# A helical minibinder on the strands of UreE

An isoleucine lies exposed among arginines on the surface of UreE, a urease accessory protein from Bacillales. It gives a binder a hydrophobic foothold in positively charged surroundings, and a 91-residue helical minibinder is modelled against it here. All structures and binding effects described are predicted by computation, and none comes from an experiment.

Target sequence: MIIEEIVTNLEQMDPNDIKKRHMEKVYLESAHLMKRIQRVKTDHGNELGIRLKAPRDLVSGDVLYMDEKNMIVIDVLSDDLLVISPRDIKEMGTIAHQLGNRHLPAQFEENDMLVQYDYLVEELLQELGIPFKREDRKVKQAFRHIGHSHD

Starting binder: SELEEEIRLWLEQIDFSDPADMEFLLKLIRFTLQQEAKTNPAMAGFLAENRAHEAEFKEHVRTEADLARFARKMRRFLRRMLAEVERQNRQ

Backbone model:
Amino acid sequence: MIIEEIVTNLEQMDPNDIKKRHMEKVYLESAHLMKRIQRVKTDHGNELGIRLKAPRDLVSGDVLYMDEKNMIVIDVLSDDLLVISPRDIKEMGTIAHQLGNRHLPAQFEENDMLVQYDYLVEELLQELGIPFKREDRKVKQAFRHIGHSHD
Amino acid sequence: SELEEEIRLWLEQIDFSDPADMEFLLKLIRFTLQQEAKTNPAMAGFLAENRAHEAEFKEHVRTEADLARFARKMRRFLRRMLAEVERQNRQ
């Protein structure tokens, strides 16, 4: 079976519609969310091809297949993250500028900056005295390298 | 064009060192070109070439060295196909 379109995302579904269906999962590393062409395997051992026609990334919770009784959904694997919690805009500006100069991909939540674990980044945060923690977390979207996106 | 972008994605995102990905690529080419060949004689030619590649993969690709040689052939094939699609799009 080849999947050419994403049906919907779990966040866009009524919980009752989710609950009435058996859920098969495709576990993906976050880096693989950027692949529009790939082979994947469900947690039930079913193999399928992804061939997205639309120029978009996969997102965790994307529904690859759905019928009345069954659904197949992407569930992203955890990343080893530094969760950076700057105390004010000066700290956020400082760390975002420093990491931006290094072309490190980042994601932002309300008050936190997320980057993949790197011991040099951890040392920088310690030197700057900016609050952070290291944790395993599932991200919704791939981390993209900004330096290659200037075109 | 949609075909031009698709061929570029195959070159970028297929793992040419993985025999299962190579088999997947051969199927993607066949499915895509079967539709394109209905109205495009050059794509019918590439479709015929791809049938030979499918046979070669099935019969003669057994080792990592075989796969590496076949992968180089397939990358050249895709680049020839892309060049033809680009030429057609400029006319």
């Amino acid at each position: 079976m080849i999947i050419e379109e994403i049906v919907t995302n779990l966040e866009q579904m009524d919980p009752n519609d989710i609950k009435k269906r058996h859920m098969e999962k495709v576990y993906l590393e976050s880096a693989h969310l950027m692949k529009r062409i790939q082979r994947v395997k469900t947690d039930h051992g079913n193999e399928l091809g992804i061939r997205l026609k639309a120029p978009r990334d996969l997102v965790s919770g994307d529904v690859l297949y759905m019928d009345e009784k069954n659904m197949i959904v992407i569930d992203v694997l955890s990343d080893d993250l530094l969760v950076i919690s700057p105390r004010d805009i000066k700290e956020m500006g400082t760390i975002a500028h420093q990491l931006g100069n290094r072309h490190l991909p980042a994601q932002f939540e309300e008050n936190d900056m997320l980057v993949q674990y790197d011991y040099l980044v951890e040392e920088l945060l310690q030197e700057l005295g900016i609050p952070f923690k290291r944790e395993d977390r599932k991200v919704k979207q791939a981390f993209r390298h900004i330096g290659h996106s200037h075109d | 064009s949609e075909l031009e972008e698709e061929i570029r994605l195959w070159l970028e995102q297929i793992d040419f060192s993985d025999p299962a990905d190579m088999e997947f690529l051969l199927k993607l080419i066949r499915f895509t070109l079967q539709q394109e060949a209905k109205t495009n004689p050059a794509m019918a030619g590439f479709l015929a070439e791809n049938r030979a590649h499918e046979a070669e993969f099935k019969e003669h690709v057994r080792t990592e060295a075989d796969l590496a040689r076949f992968a180089r052939k397939m990358r050249r094939f895709l680049r020839r196909m892309l060049a033809e699609v680009e030429r057609q799009n400029r006319q």

That isoleucine is the target's I37. It shares a strand with Q38 and R39, just after a loop bearing K35 and R36. The target's G49, I50 and R51 lie on another strand, and I2 is near its N-terminus. The binder meets this surface with its first two helices and the loop between them. Every edit is to the binder, and each trial is compared with the working design, the best one up to that point.

## Helix 1 and the R36–I37 ridge

Trial 1, E6W+L9V+I14V, is predicted to be severely damaging. In the working design, binder E6 forms a salt bridge with target R51, L9 rests against target R36 and I37, and the loop residue I14 also covers I37. Tryptophan removes the charge and both valines shorten the hydrophobic reach. The variant has no reliable placement, so these are only possible causes.

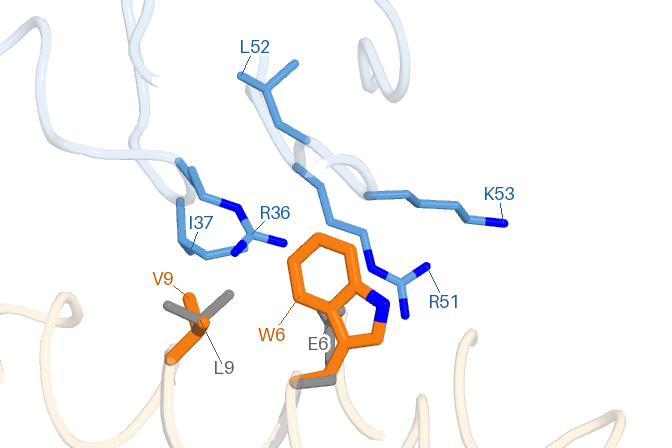
E6W and L9V, overlaid on the earlier pose near target R36, I37 and R51, with old side chains gray, new ones orange and target residues blue. Dashes in these pictures mark polar contacts in a single prediction; a bond that most other predictions lack is treated as absent in the text.

With L9I+Q13T+F31N, trial 2 is far less likely to bind, by the model, and finds no settled position. Binder Q13 normally lies along target K35 and hydrogen bonds to the backbone of R36 and I37, which threonine may be too short to reach. Isoleucine reshapes the neighbouring L9 contact, while asparagine replaces a helix 2 ring that only grazes target E4 and R51.

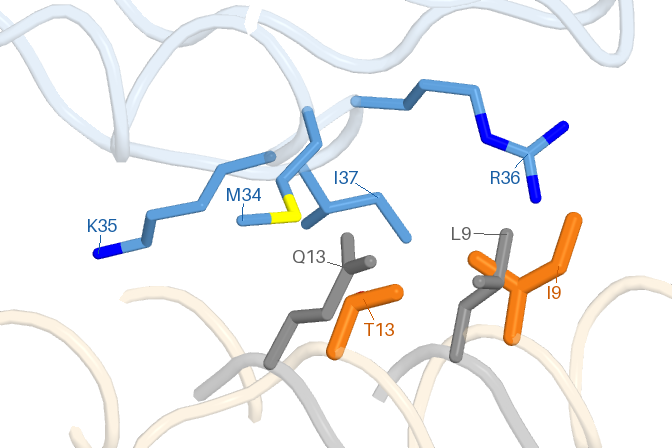
Q13T and L9I beside target M34, K35, R36 and I37.

Heavy damage is predicted for E5D+Q13L+F24M in trial 3. Aspartate keeps the charge that binder E5 offers target R36, but on a shorter arm, and leucine cannot make the side-chain hydrogen bonds of Q13. On helix 2, methionine replaces the ring that spreads over target I2, Q38, R39 and G49. The resulting complex is too uncertain to separate these effects.

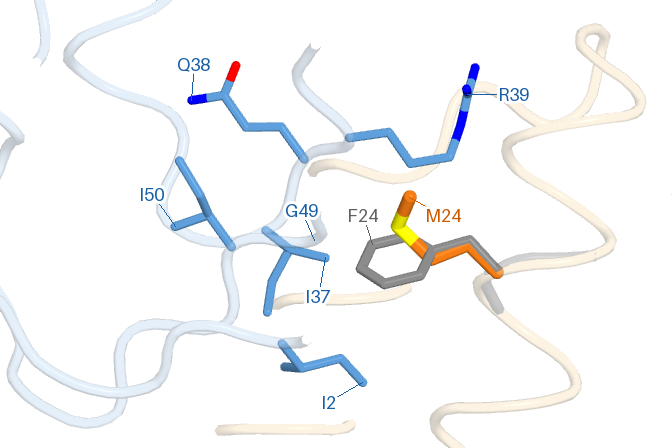
F24M, overlaid on the earlier pose near target I2, Q38, R39 and G49.

Trial 4 makes E5N+E6W+D21W and is much less likely to bind, by the model. Binder E5, E6 and D21 pair with target R36, R51 and R39 respectively, and every replacement is neutral. Lost charge complementarity plausibly explains why no dependable pose emerges, though the bulky tryptophans may contribute.

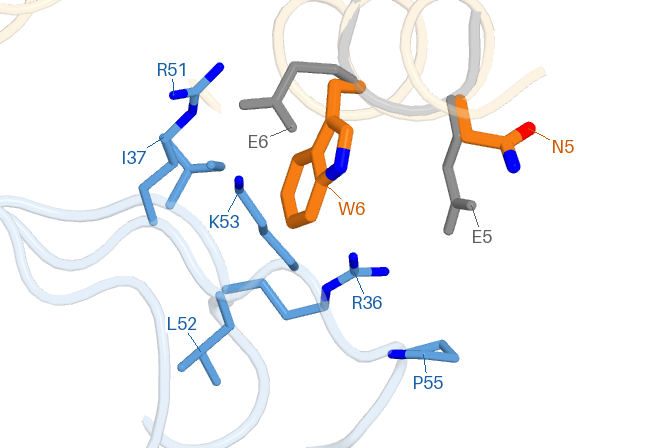
E6W and E5N, overlaid on the earlier pose near target R36, I37 and R51.

In trial 5, E5S+E6R+L9M is predicted to do great damage. Serine gives up the salt bridge to target R36, arginine brings a like charge toward target R51, and methionine puts a more flexible chain against R36 and I37. Repulsion is a reasonable suspicion, but the model cannot place this binder with confidence.

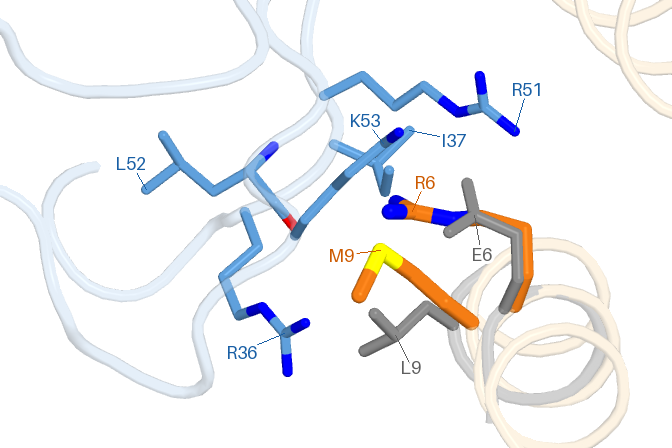
E6R and L9M, overlaid on the earlier pose near target R36, I37 and R51.

E6A+I14L+D21S leaves trial 6 far less likely to bind, by the model, with its position unresolved. Small neutral residues replace the acids facing target R51 and R39, and leucine alters the loop's fit against I37. Since no large side chain is added, the result suggests that crowding is not the only way to upset this interface.

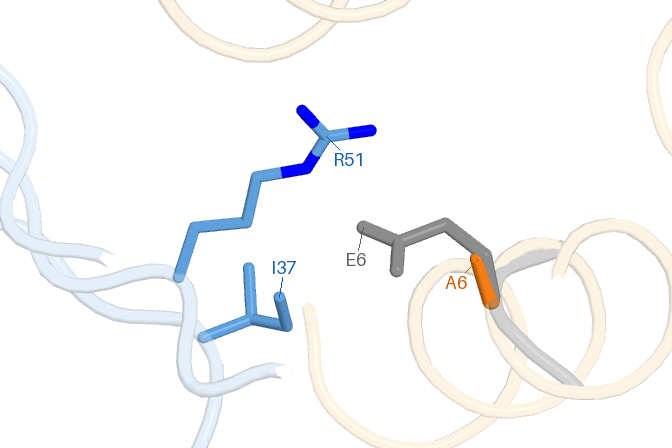
E6A, overlaid on the earlier pose near target I37 and R51.

The prediction for trial 7, L9Y+I14L+F31L, is strongly damaging. The binder keeps its acids, yet has no credible docking. Tyrosine puts a large ring where L9 fits against target R36 and I37, I14L moves a branch beside I37, and F31L trims a marginal contact. Shape around the target's isoleucine may therefore matter alongside charge. The starting binder remains the working design.

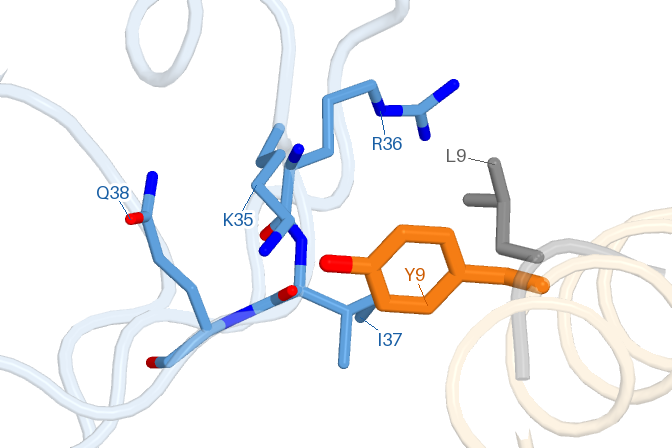
L9Y, overlaid on the earlier pose near target K35, R36, I37 and Q38.

## The helical faces toward R51 and I37

Trial 8, D21Q+L28W+T32Y, is less likely to bind, by the model. Before the edits, binder D21 pairs with target R39, L28 leans on R51, and T32 hydrogen bonds to R51. Afterward the binder sits elsewhere, with Q21 against target G100, W28 against I89 and M92, and Y32 against I89. The new rings may suit that hydrophobic patch better than the original site, but the variant is set aside.

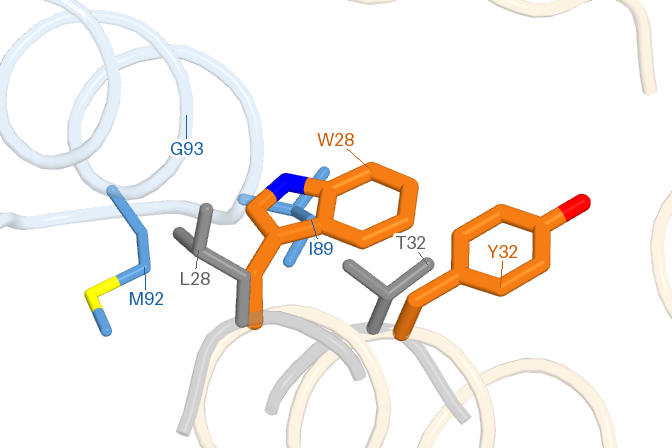
L28W and T32Y near target I89, M92 and G93, with the old binder overlaid on the new pose.

Trial 9, L28I+F31R+Q35E, is predicted to be advantageous. Binder I28 keeps the leucine's contact with target R51. R31 lies against target I2, whereas the phenylalanine only skimmed E4 and R51; arginine's long hydrocarbon stem can make such a nonpolar contact. Binder position 35 has no lasting contact before or after, although its added negative charge might suit this basic surface. No single edit can be credited, and all three enter the working design.

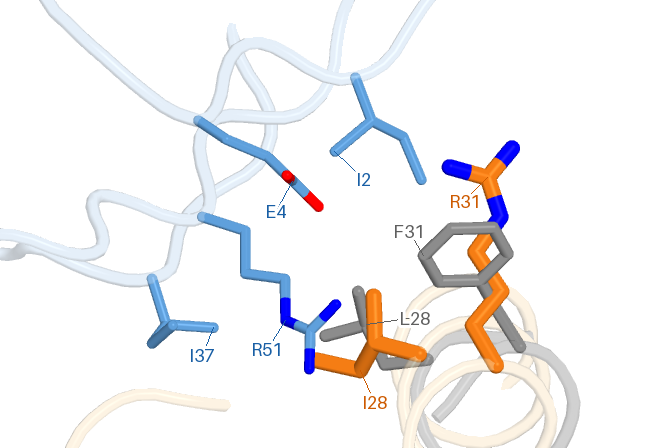
L28I and F31R beside target I2, E4, I37 and R51.

W10F+D15N+E64P, in trial 10, is predicted to be very damaging. Binder W10 rests on target I37, but F10 meets I89 and M92 in a different pose. Binder positions 15 and 64 stay clear of the target in both models. Proline in helix 4 could disturb the fold, but the contacts do not establish why the binder moves.

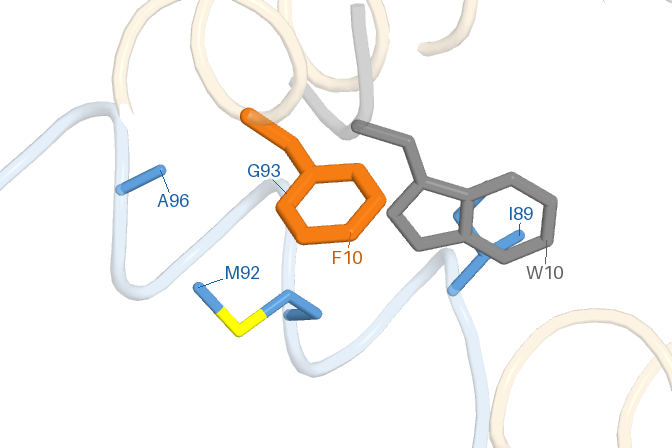
W10F near target I89, M92, G93 and A96, with the old binder overlaid on the new pose.

## The surface from I2 to R39

By the model, E5M+F24Y+K27L makes trial 11 less likely to bind. Binder Y24 retains the phenylalanine's contacts and adds a hydrogen bond to the backbone of target I50, while L27 touches target I2 as the lysine did. However, M5 no longer engages target R36, and binder D18 and D21 lose their salt bridges to R39, which pairs with binder E23 instead. The added hydrogen bond apparently does not make up for these changes.

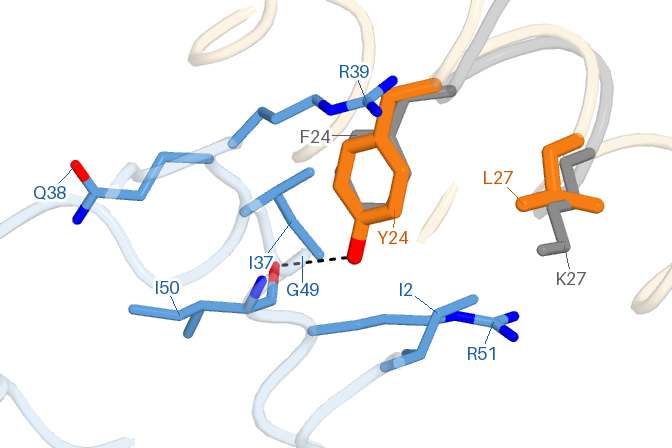
F24Y and K27L beside target I2, Q38, R39, G49 and I50.

For trial 12, D21W+K27W+I28Y, the predicted damage is large. Aromatic rings replace the binder's acid at target R39, its lysine at I2 and its isoleucine at R51. No trustworthy pose results, perhaps because this face of helix 2 cannot take so much bulk while losing a salt bridge.

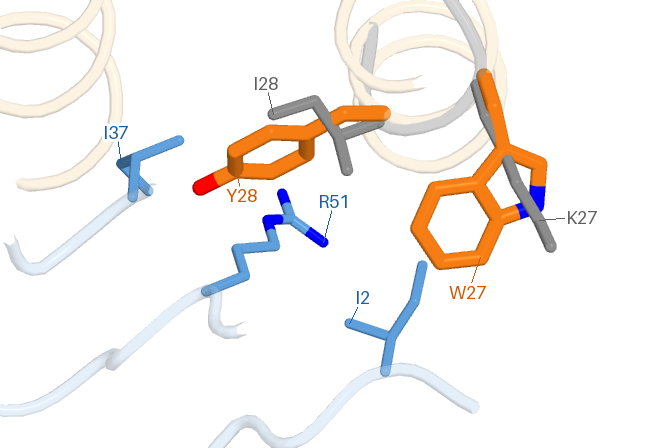
K27W and I28Y, overlaid on the earlier pose near target I2, I37 and R51.

Trial 13 introduces L9F+D21L+K27R and is much less likely to bind, by the model. Arginine preserves the charge and long stem of the lysine beside target I2. The other edits look more disruptive, enlarging the residue against target R36 and removing an acid from R39, but the uncertain placement leaves that an inference.

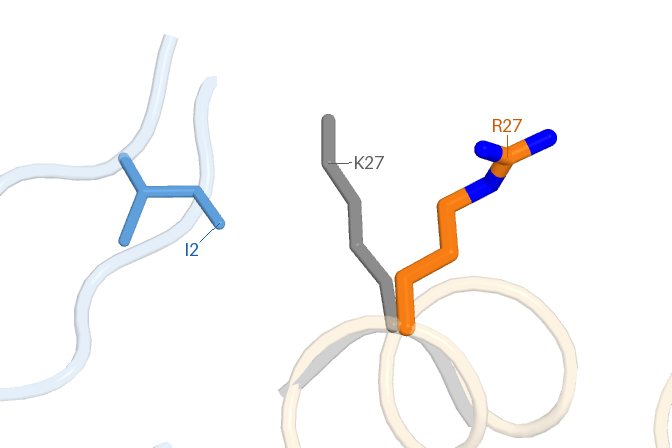
K27R, overlaid on the earlier pose near target I2.

Severe damage is predicted when trial 14 combines L9R+A20G+D21Y. In the working design, binder A20 touches target R39 and hydrogen bonds to it through the backbone, next to the D21 salt bridge. Glycine removes the methyl group and may loosen the helix, tyrosine removes the charge, and R9 brings a positive charge toward target R36. The model gives no firm arrangement.

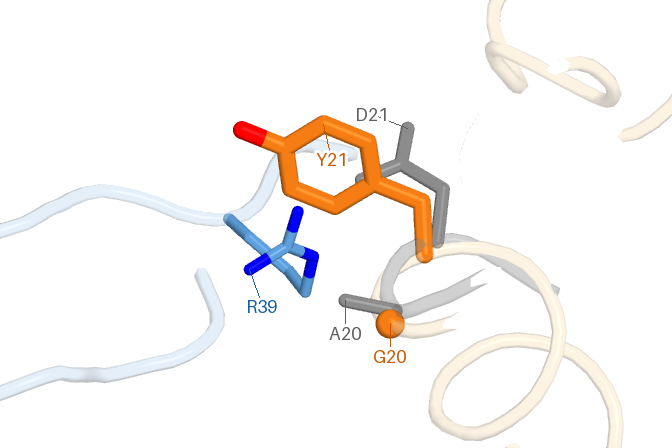
D21Y and A20G, overlaid on the earlier pose near target R39.

## Where both helices meet the strands

With E6A+L9E+F24W, trial 15 is far less likely to bind, by the model. Glutamate at binder position 9 could in principle pair with target R36, but it replaces a hydrophobic contact, while alanine forfeits the salt bridge to R51. Tryptophan may also be too large for the space over target G49. The complex is too poorly defined to tell.

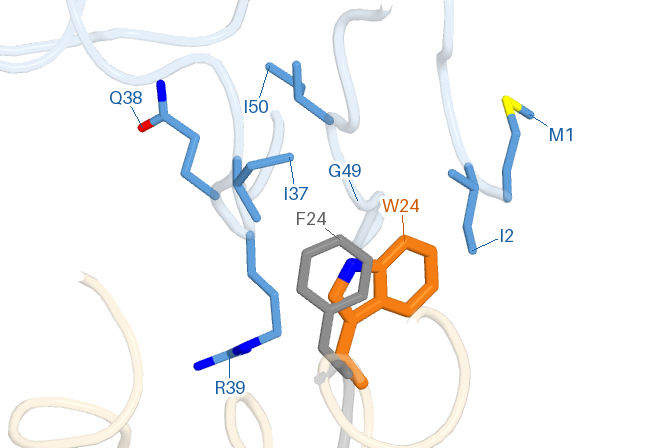
F24W, overlaid on the earlier pose near target I2, Q38, R39 and G49.

E5L+E6A+F24L is predicted to be highly damaging in trial 16. Helix 1 loses its acidic partners for target R36 and R51, and leucine offers less flat surface than F24 to the area around target I2 and G49. Either change might account for the lack of a convincing pose, and the design from trial 9 stays in place.

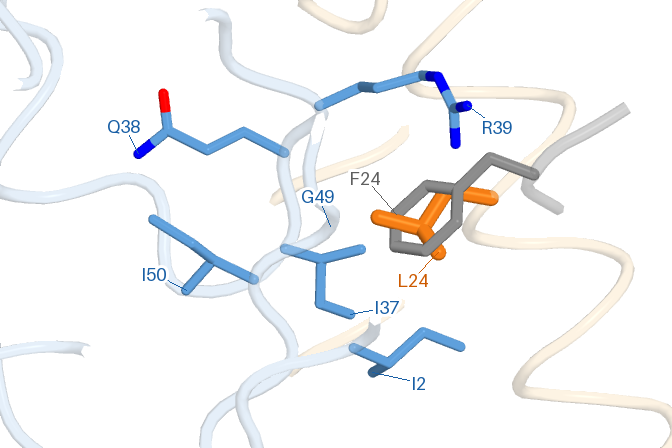
F24L beside target I2, Q38, R39 and G49.

Trial 17, W10M+R31I+A37V, is more likely to bind, by the model. Binder M10 only brushes target I37, where the tryptophan rested, and I31 trades the arginine's contact with target I2 for light touches on I2, E4 and R51. Binder position 37 makes no persistent contact as alanine or valine. The new contacts arise elsewhere, as binder F24 and I28 now meet target I37. A slimmer residue 10 may let helix 2 close in, though no variant isolates that effect. All three edits are kept.

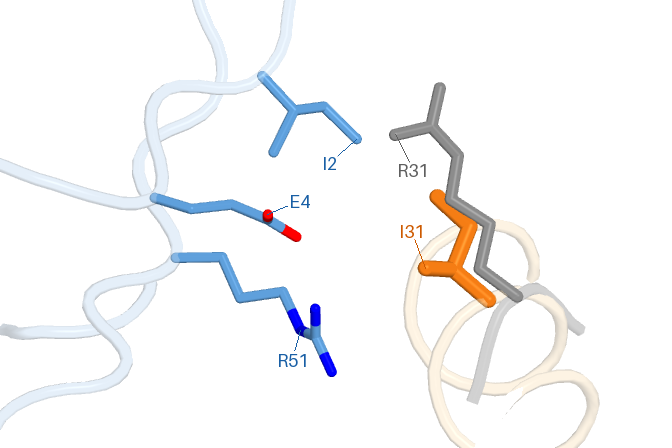
R31I beside target I2, E4 and R51.

## The whole interface

The design from trial 17 is the best overall. It differs from the start by W10M+L28I+F31I+Q35E+A37V, has a confidently predicted interface, and is far more likely to bind, by the model.

Final binder: SELEEEIRLMLEQIDFSDPADMEFLLKIIRITLQEEVKTNPAMAGFLAENRAHEAEFKEHVRTEADLARFARKMRRFLRRMLAEVERQNRQ

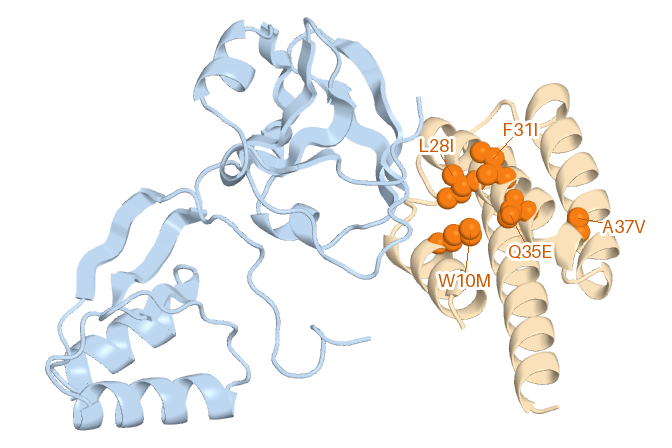
The final complex, with the target pale blue, the binder pale orange and side chains that differ from the start as orange spheres.

The predictions favor a hydrophobic centre with acidic edges. Binder L9, I14, F24 and I28 surround target I37, with the F24 ring extending across I2, Q38, R39 and G49. Binder Q13 supplies a long polar side chain that hydrogen bonds to the backbone of target M34, R36 and I37. Around these, binder E5 pairs with target R36, E6 with R51, and D18 and D21 with R39. Binder A20 lies against R39, K27 against I2, and T32 hydrogen bonds to R51.

Because edits always come in groups, the needs of individual positions remain inferences. Binder positions 10 and 31 appear to have latitude, accepting methionine and isoleucine with only light contact. The predictions favor keeping the acids, the glutamine at 13, the phenylalanine at 24 and medium-sized aliphatic residues at 9, 14 and 28. They argue against neutralizing or reversing the charges that face the target's arginines, and against crowding the binder's contact face with additional large rings.